The target is an SCP2 domain-containing protein from Oceanospirillaceae, possibly one domain of it. Its site is mostly helical, a hydrophobic surface bordered by polar and charged side chains. All structures here are models, and every effect on binding is a prediction drawn from them, not a measurement.

Target sequence: MLSRKFHRAAGDRLVKLPEKITRYTPDFILEQVIASALNHLLGKELSAGELDFLERKLATVNIRDLNFSFTVTAYDKRIKVMIPAQISEVTLRTDQQSLLEMLHNEVDPDTLFFQRRLLITGNTELGLYLKNFIDSLELMGRIPAPVMKLISRIHKQSQKSL

The starting design, an 85-residue minibinder: MKEEIREIIEDLFEIALELKKEGTENGKELFAALMKFMLFLFKRFLGDTKSPSFKRQKRIYKEFFEKNGLSNEEFEEMLEKVLSQ

Co-folded model of the target and the binder:
Amino acid sequence: MLSRKFHRAAGDRLVKLPEKITRYTPDFILEQVIASALNHLLGKELSAGELDFLERKLATVNIRDLNFSFTVTAYDKRIKVMIPAQISEVTLRTDQQSLLEMLHNEVDPDTLFFQRRLLITGNTELGLYLKNFIDSLELMGRIPAPVMKLISRIHKQSQKSL
Amino acid sequence: MKEEIREIIEDLFEIALELKKEGTENGKELFAALMKFMLFLFKRFLGDTKSPSFKRQKRIYKEFFEKNGLSNEEFEEMLEKVLSQ
Repeated sequence: MLSRKFHRAAGDRLVKLPEKITRYTPDFILEQVIASALNHLLGKELSAGELDFLERKLATVNIRDLNFSFTVTAYDKRIKVMIPAQISEVTLRTDQQSLLEMLHNEVDPDTLFFQRRLLITGNTELGLYLKNFIDSLELMGRIPAPVMKLISRIHKQSQKSL
Repeated sequence: MKEEIREIIEDLFEIALELKKEGTENGKELFAALMKFMLFLFKRFLGDTKSPSFKRQKRIYKEFFEKNGLSNEEFEEMLEKVLSQ
């Protein structure tokens, strides 16, 4: 019953919780959380040089349904994050559902790319390196139980409609 | 909404505790970032900072941080940064 029209007409109070959180959280907090989470999650790959292609390059992540973007780069084998997003050599465009499905290991990244639920645009060479990196990631078993619990809770909040 | 935010904060506490046990430099960095995020969510979505309920919950979080190696001074500095927003 409560369509997009009614959600908009009732104002921002009915915006789904994940978007509300990103909208109201200060940029510096989001930068710190995202950067530290990526460095923690991808520490093995960073140490192995698998993200060297990103050294001193800018890649923007755009999450359409959160109306949220952030720019990533690598410096000295560490990921840095900038909010608001910067002009970048490549953009990875996706949505919240696709990210959650990938983190839940419900779909392969290849499938998401084929369906254009993950889309890379911009510089061709950097884009290919980024795609190959994402295709090669194995995240299952790396995510602790309380993180999986949080991911599941956020997934359920994204599924809720009025 | 408040219940969903409380659940998220509780999940973040569990994650933070695991990061503290892990003891790696990347884990410590994420721990600090998550503490700031939890305090912001608490302030923004759960209550008036001057209420008795807020003061009680602040004490609970402070005790948690102290048990896990965050000094009172560090806690208050982080809280001030979050609350000034």

Each mutant is built on, and compared with, the best design so far, called the incumbent. Mutated positions always belong to the binder.

What happens with R to K at position 6, E to Y at 18 and L to F at 30? Predicted binding is essentially unchanged, so the starting design stays. Position 6 has no stable contact either way, while 18 trades target P146 for P144. Like the leucine, F30 lies against target S36, A37 and H40.

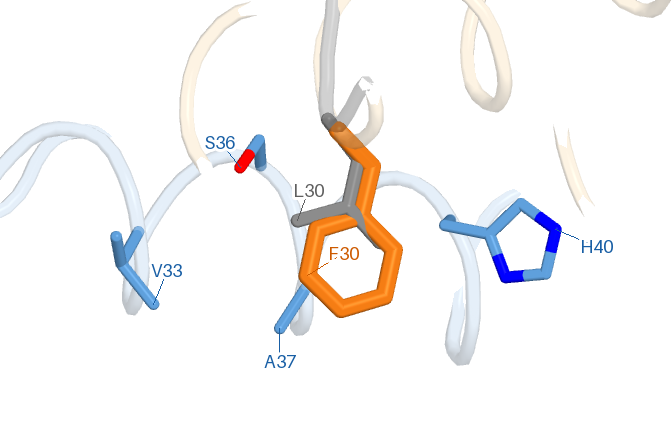
Close-up of L to F at position 30, with the old side chain gray, the new one orange and target V33, S36, A37 and H40 blue. The close-ups each come from a single predicted structure, whose polar contacts are dashed; the text follows the consensus of the predictions, so the two can differ.

How does F to L at position 40 fare? The mutant is predicted to bind worse. Leucine in this second-helix position keeps target T25, P26 and I29 but loses Y24, suggesting that the ring's reach toward the tyrosine matters.

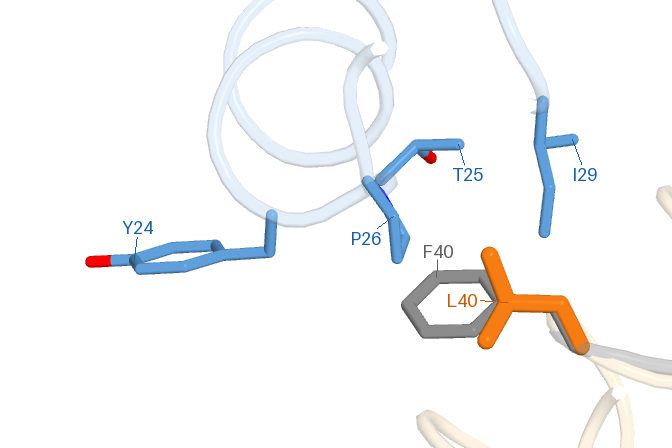
F to L at position 40, beside target Y24, T25, P26 and I29.

What about E to K at position 80? Predicted binding hardly moves, and the mutation is not kept. Neither side chain, on the fourth helix, steadily touches the target, which probably explains why reversing the charge is tolerated.

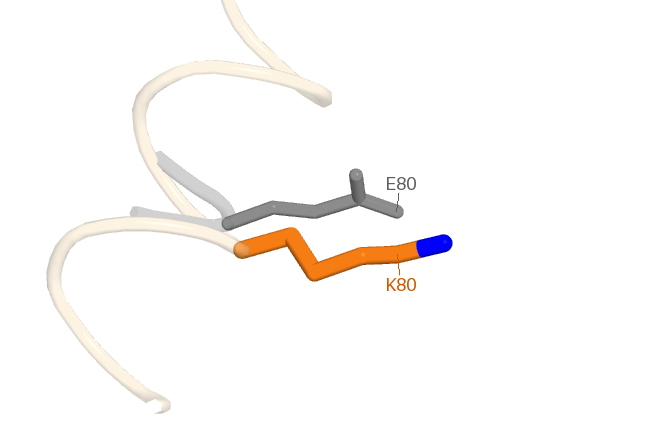
E to K at position 80, with no target residue near enough to draw.

What does I to A at position 8 do? Predicted binding is reduced. The first-helix isoleucine rests on target L150, which alanine's methyl group no longer reaches. Nearby, binder E4 also loses its salt bridge to target K160.

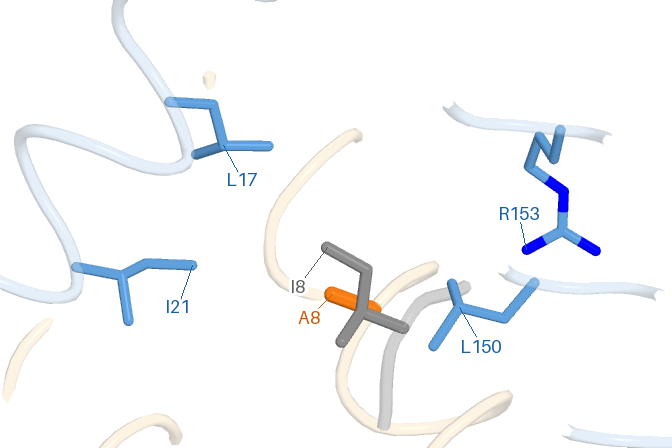
I to A at position 8, among target L17, I21, L150 and R153.

What comes of L to F at position 30, S to L at 53 and N to E at 72? This mutant is predicted to bind better and becomes the incumbent, with all three mutations carried forward. F30 retains target S36, A37 and H40, while 53 and 72 have no lasting contact before or after. Binder K81 gains target F28, and binder L41 leaves target I21. No single mutation can be credited, particularly as F30 also appears in an earlier mutant with no net gain.

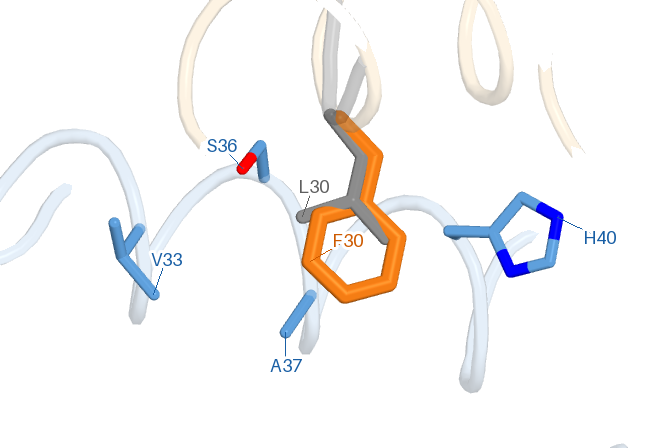
L to F at position 30, facing target V33, S36, A37 and H40.

What follows from L to Y at position 12? Predicted binding is sharply reduced. Tyrosine still meets target L150, but along the first helix, binder E4, E7 and E22 lose packing against target Q157, R153 and H40, respectively. The bulkier, hydroxyl-bearing ring may unsettle how this helix sits.

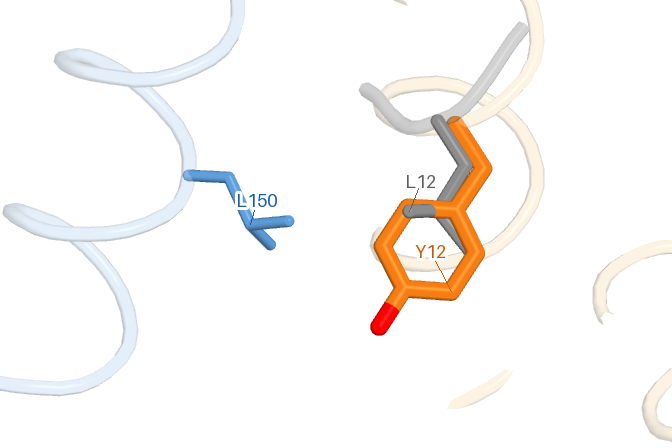
L to Y at position 12, next to target L150.

And A to L at position 33? The mutant is predicted to bind much worse, and no reliable model of the complex emerges. Alanine sits against target Q32 and V33, where a larger side chain probably has no room.

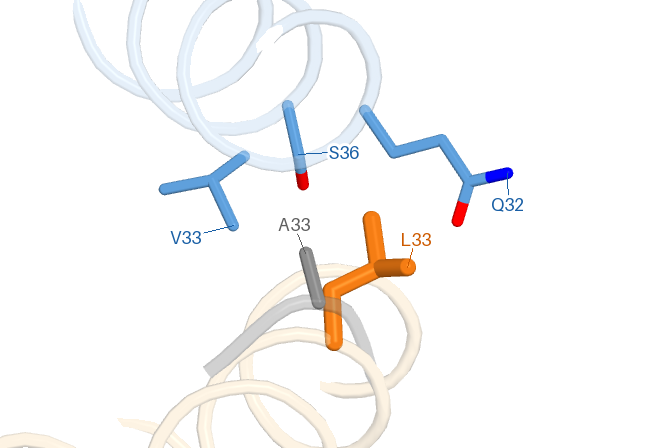
A to L at position 33, near target Q32, V33 and S36.

What is the effect of E to Q at position 7? Predicted binding stays about level, and the incumbent stands. Glutamine gives up the salt bridge to target R153 but still leans on that arginine. The charge seems dispensable, perhaps because binder D11 also pairs with R153.

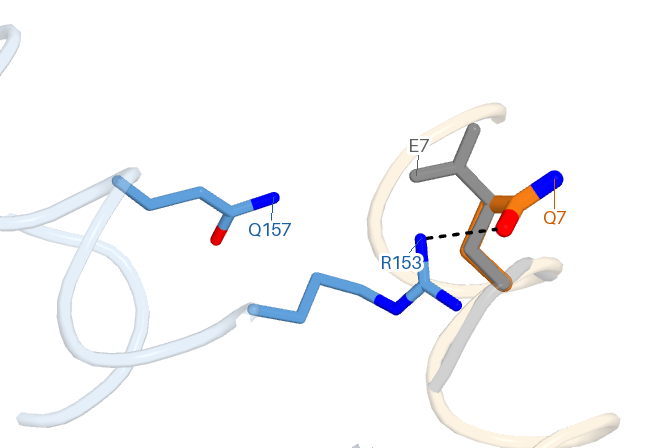
E to Q at position 7, with target R153 and Q157.

How do L to T at position 19, E to N at 29 and F to V at 37 turn out? Predicted binding falls steeply, leaving the binder's placement uncertain. In the incumbent, L19 touches target H40, E29 pairs with target R78, and F37 covers target I21, T25, I29 and V33. Smaller side chains and a lost charge could undermine each interaction, but the effects cannot be separated.

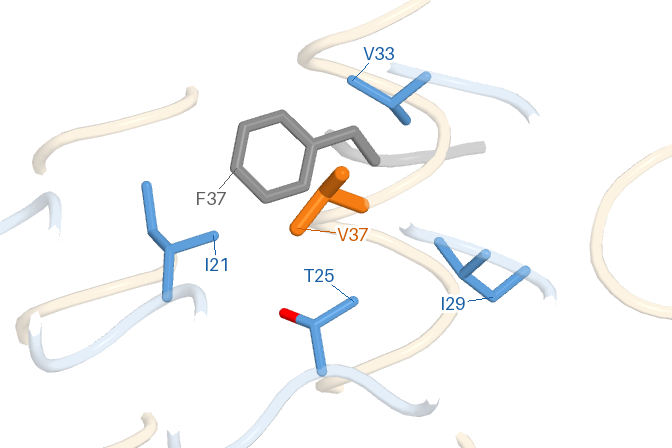
F to V at position 37, over target I21, T25, I29 and V33.

What about F to Q at position 37 alone? This mutant is predicted to bind far worse, again without a trustworthy docked arrangement. The patch around target I21, I29 and V33 apparently needs a large nonpolar partner, which neither polar glutamine nor the shorter valine provides.

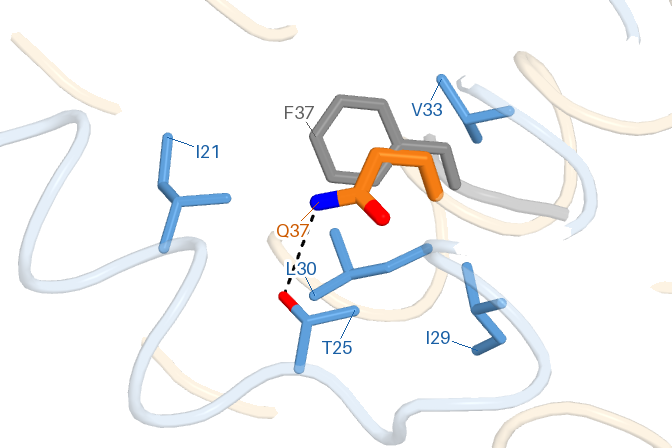
F to Q at position 37, with target I21, T25, I29, L30 and V33.

What results from E to I at position 4, K to R at 36 and R to V at 44? Predicted binding is greatly reduced. I4 keeps target L17 and Q157, and R36 preserves the hydrogen bond to target Q32 while adding I29. However, V44 loses target Y24, as does neighboring binder F45. Uncovering that tyrosine is a plausible cause, though untested on its own.

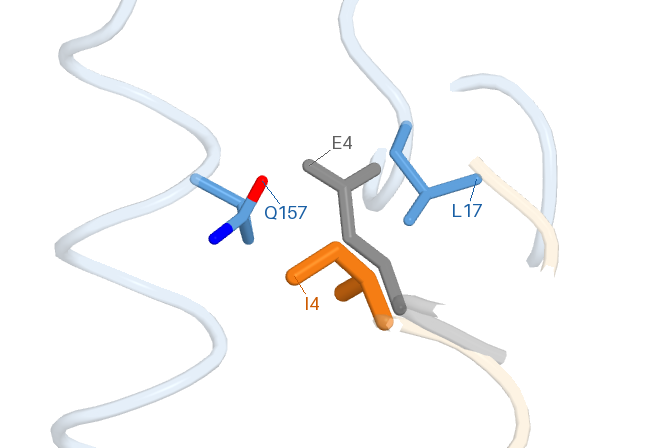
E to I at position 4, beside target L17 and Q157.

What happens with F to W at position 30 and F to L at both 40 and 45? The mutant is predicted to bind much worse and docks differently. W30 leaves target S36 and A37 for P144 and V147, and hydrogen-bonds to H40. L40 retains only target I29, while L45 loses target K20, I21 and Y24. The leucine at 40 is unfavorable even alone, so the tryptophan's share is unknown.

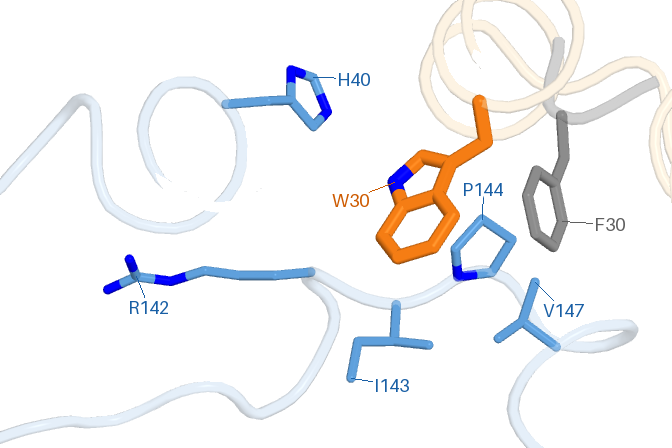
F to W at position 30, with the old binder overlaid on the new pose, near target H40, R142, I143, P144 and V147.

How do E to K at position 14, L to F at 19 and F to V at 40 fare? There is a large drop in predicted binding. K14 loses target P146 and the salt bridge to K149, which it would be expected to repel. F19 extends beyond target H40 to P144 and V147, but binder F30 loses H40. V40, like leucine there, misses target Y24. Any of these could contribute.

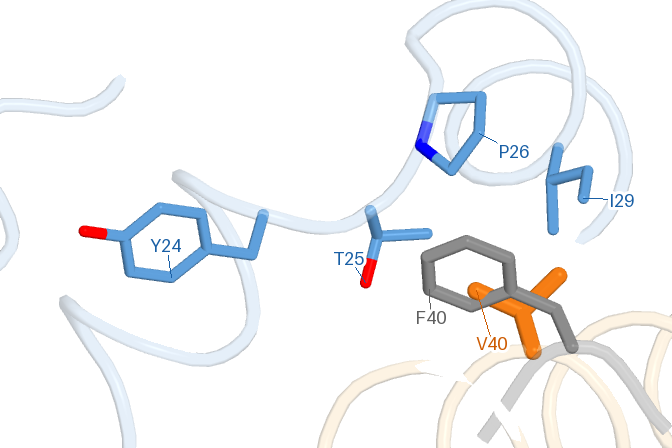
F to V at position 40, beside target Y24, T25, P26 and I29.

What do D to S at position 11, F to H at 30 and A to G at 33 bring? Predicted binding is far poorer, and the complex cannot be modelled with confidence. Serine cannot form D11's salt bridges with target K149 and R153. Histidine adds polarity against target S36, A37 and H40, and glycine removes the methyl group facing target Q32 and V33. Which matters most is unresolved.

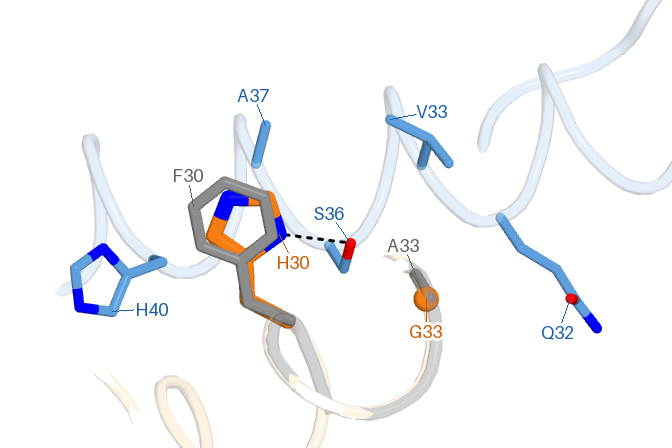
F to H at position 30 and A to G at 33, with target Q32, V33, S36, A37 and H40.

What about I to Y at position 5, E to R at 18 and K to M at 81? This combination is predicted to bind far worse. Y5 keeps target L17 and I21, R18 adds target P144 to P146, and M81 loses target F28. Binder F45 also slips off target Y24. Crowding by the new tyrosine is possible, but the contacts do not clearly explain so large a loss.

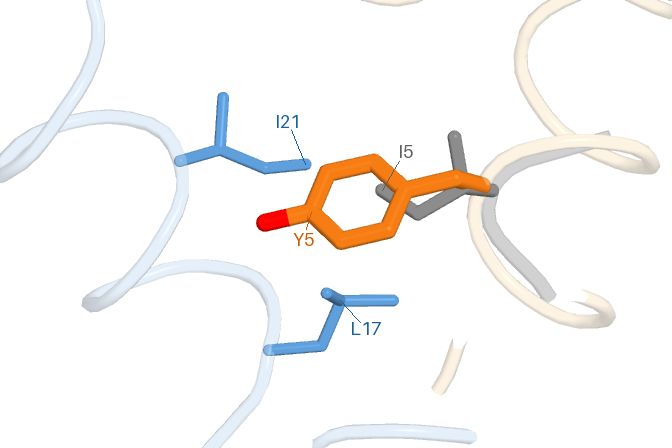
I to Y at position 5, against target L17 and I21.

What does G to A at position 27 do? Predicted binding is improved, and the mutant becomes the incumbent. Both residues only graze target H40, so contacts do not account for the gain. Alanine favors helices more than glycine does and may steady the binder's second helix.

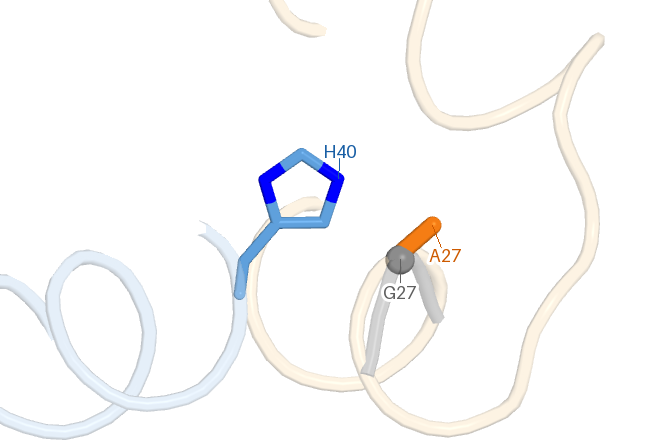
G to A at position 27, near target H40.

The best design overall carries G to A at position 27, L to F at 30, S to L at 53 and N to E at 72. It is predicted to bind far better than the starting design, with a confidently modelled interface.

Its sequence: MKEEIREIIEDLFEIALELKKEGTENAKEFFAALMKFMLFLFKRFLGDTKSPLFKRQKRIYKEFFEKNGLSEEEFEEMLEKVLSQ

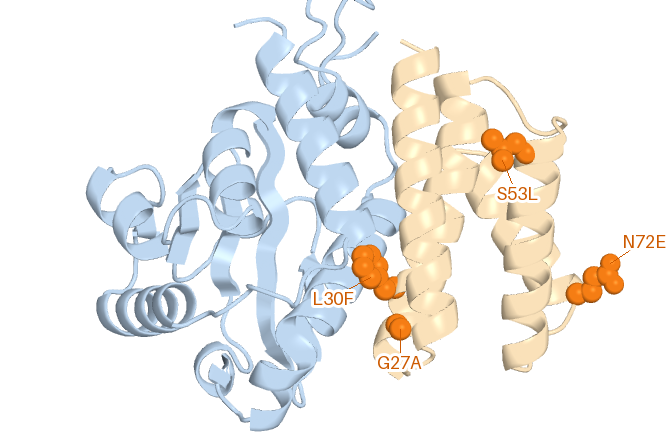
The whole final complex, with the target pale blue, the binder pale orange and side chains that differ from the start as orange spheres.

The predictions favor a binder whose two contacting helices present closely fitted nonpolar side chains. On the first, keep I8 and L12 against target L150, avoiding alanine at 8 and tyrosine at 12. On the second, they favor phenylalanine at 37 over target I21, I29 and V33, phenylalanine at 40 reaching target Y24, and a small alanine at 33. Alanine is preferred to glycine at 27, and phenylalanine is accommodated at 30.

Grouped mutations give weaker support for keeping binder R44 and F45 on target Y24, and acidic D11, E14 and E29 opposite target K149, R153 and R78. The charges at binder positions 7 and 80 appear to matter little. Above all, the predictions argue against adding bulk at 12 or 33 and against giving up the rings at 37 and 40.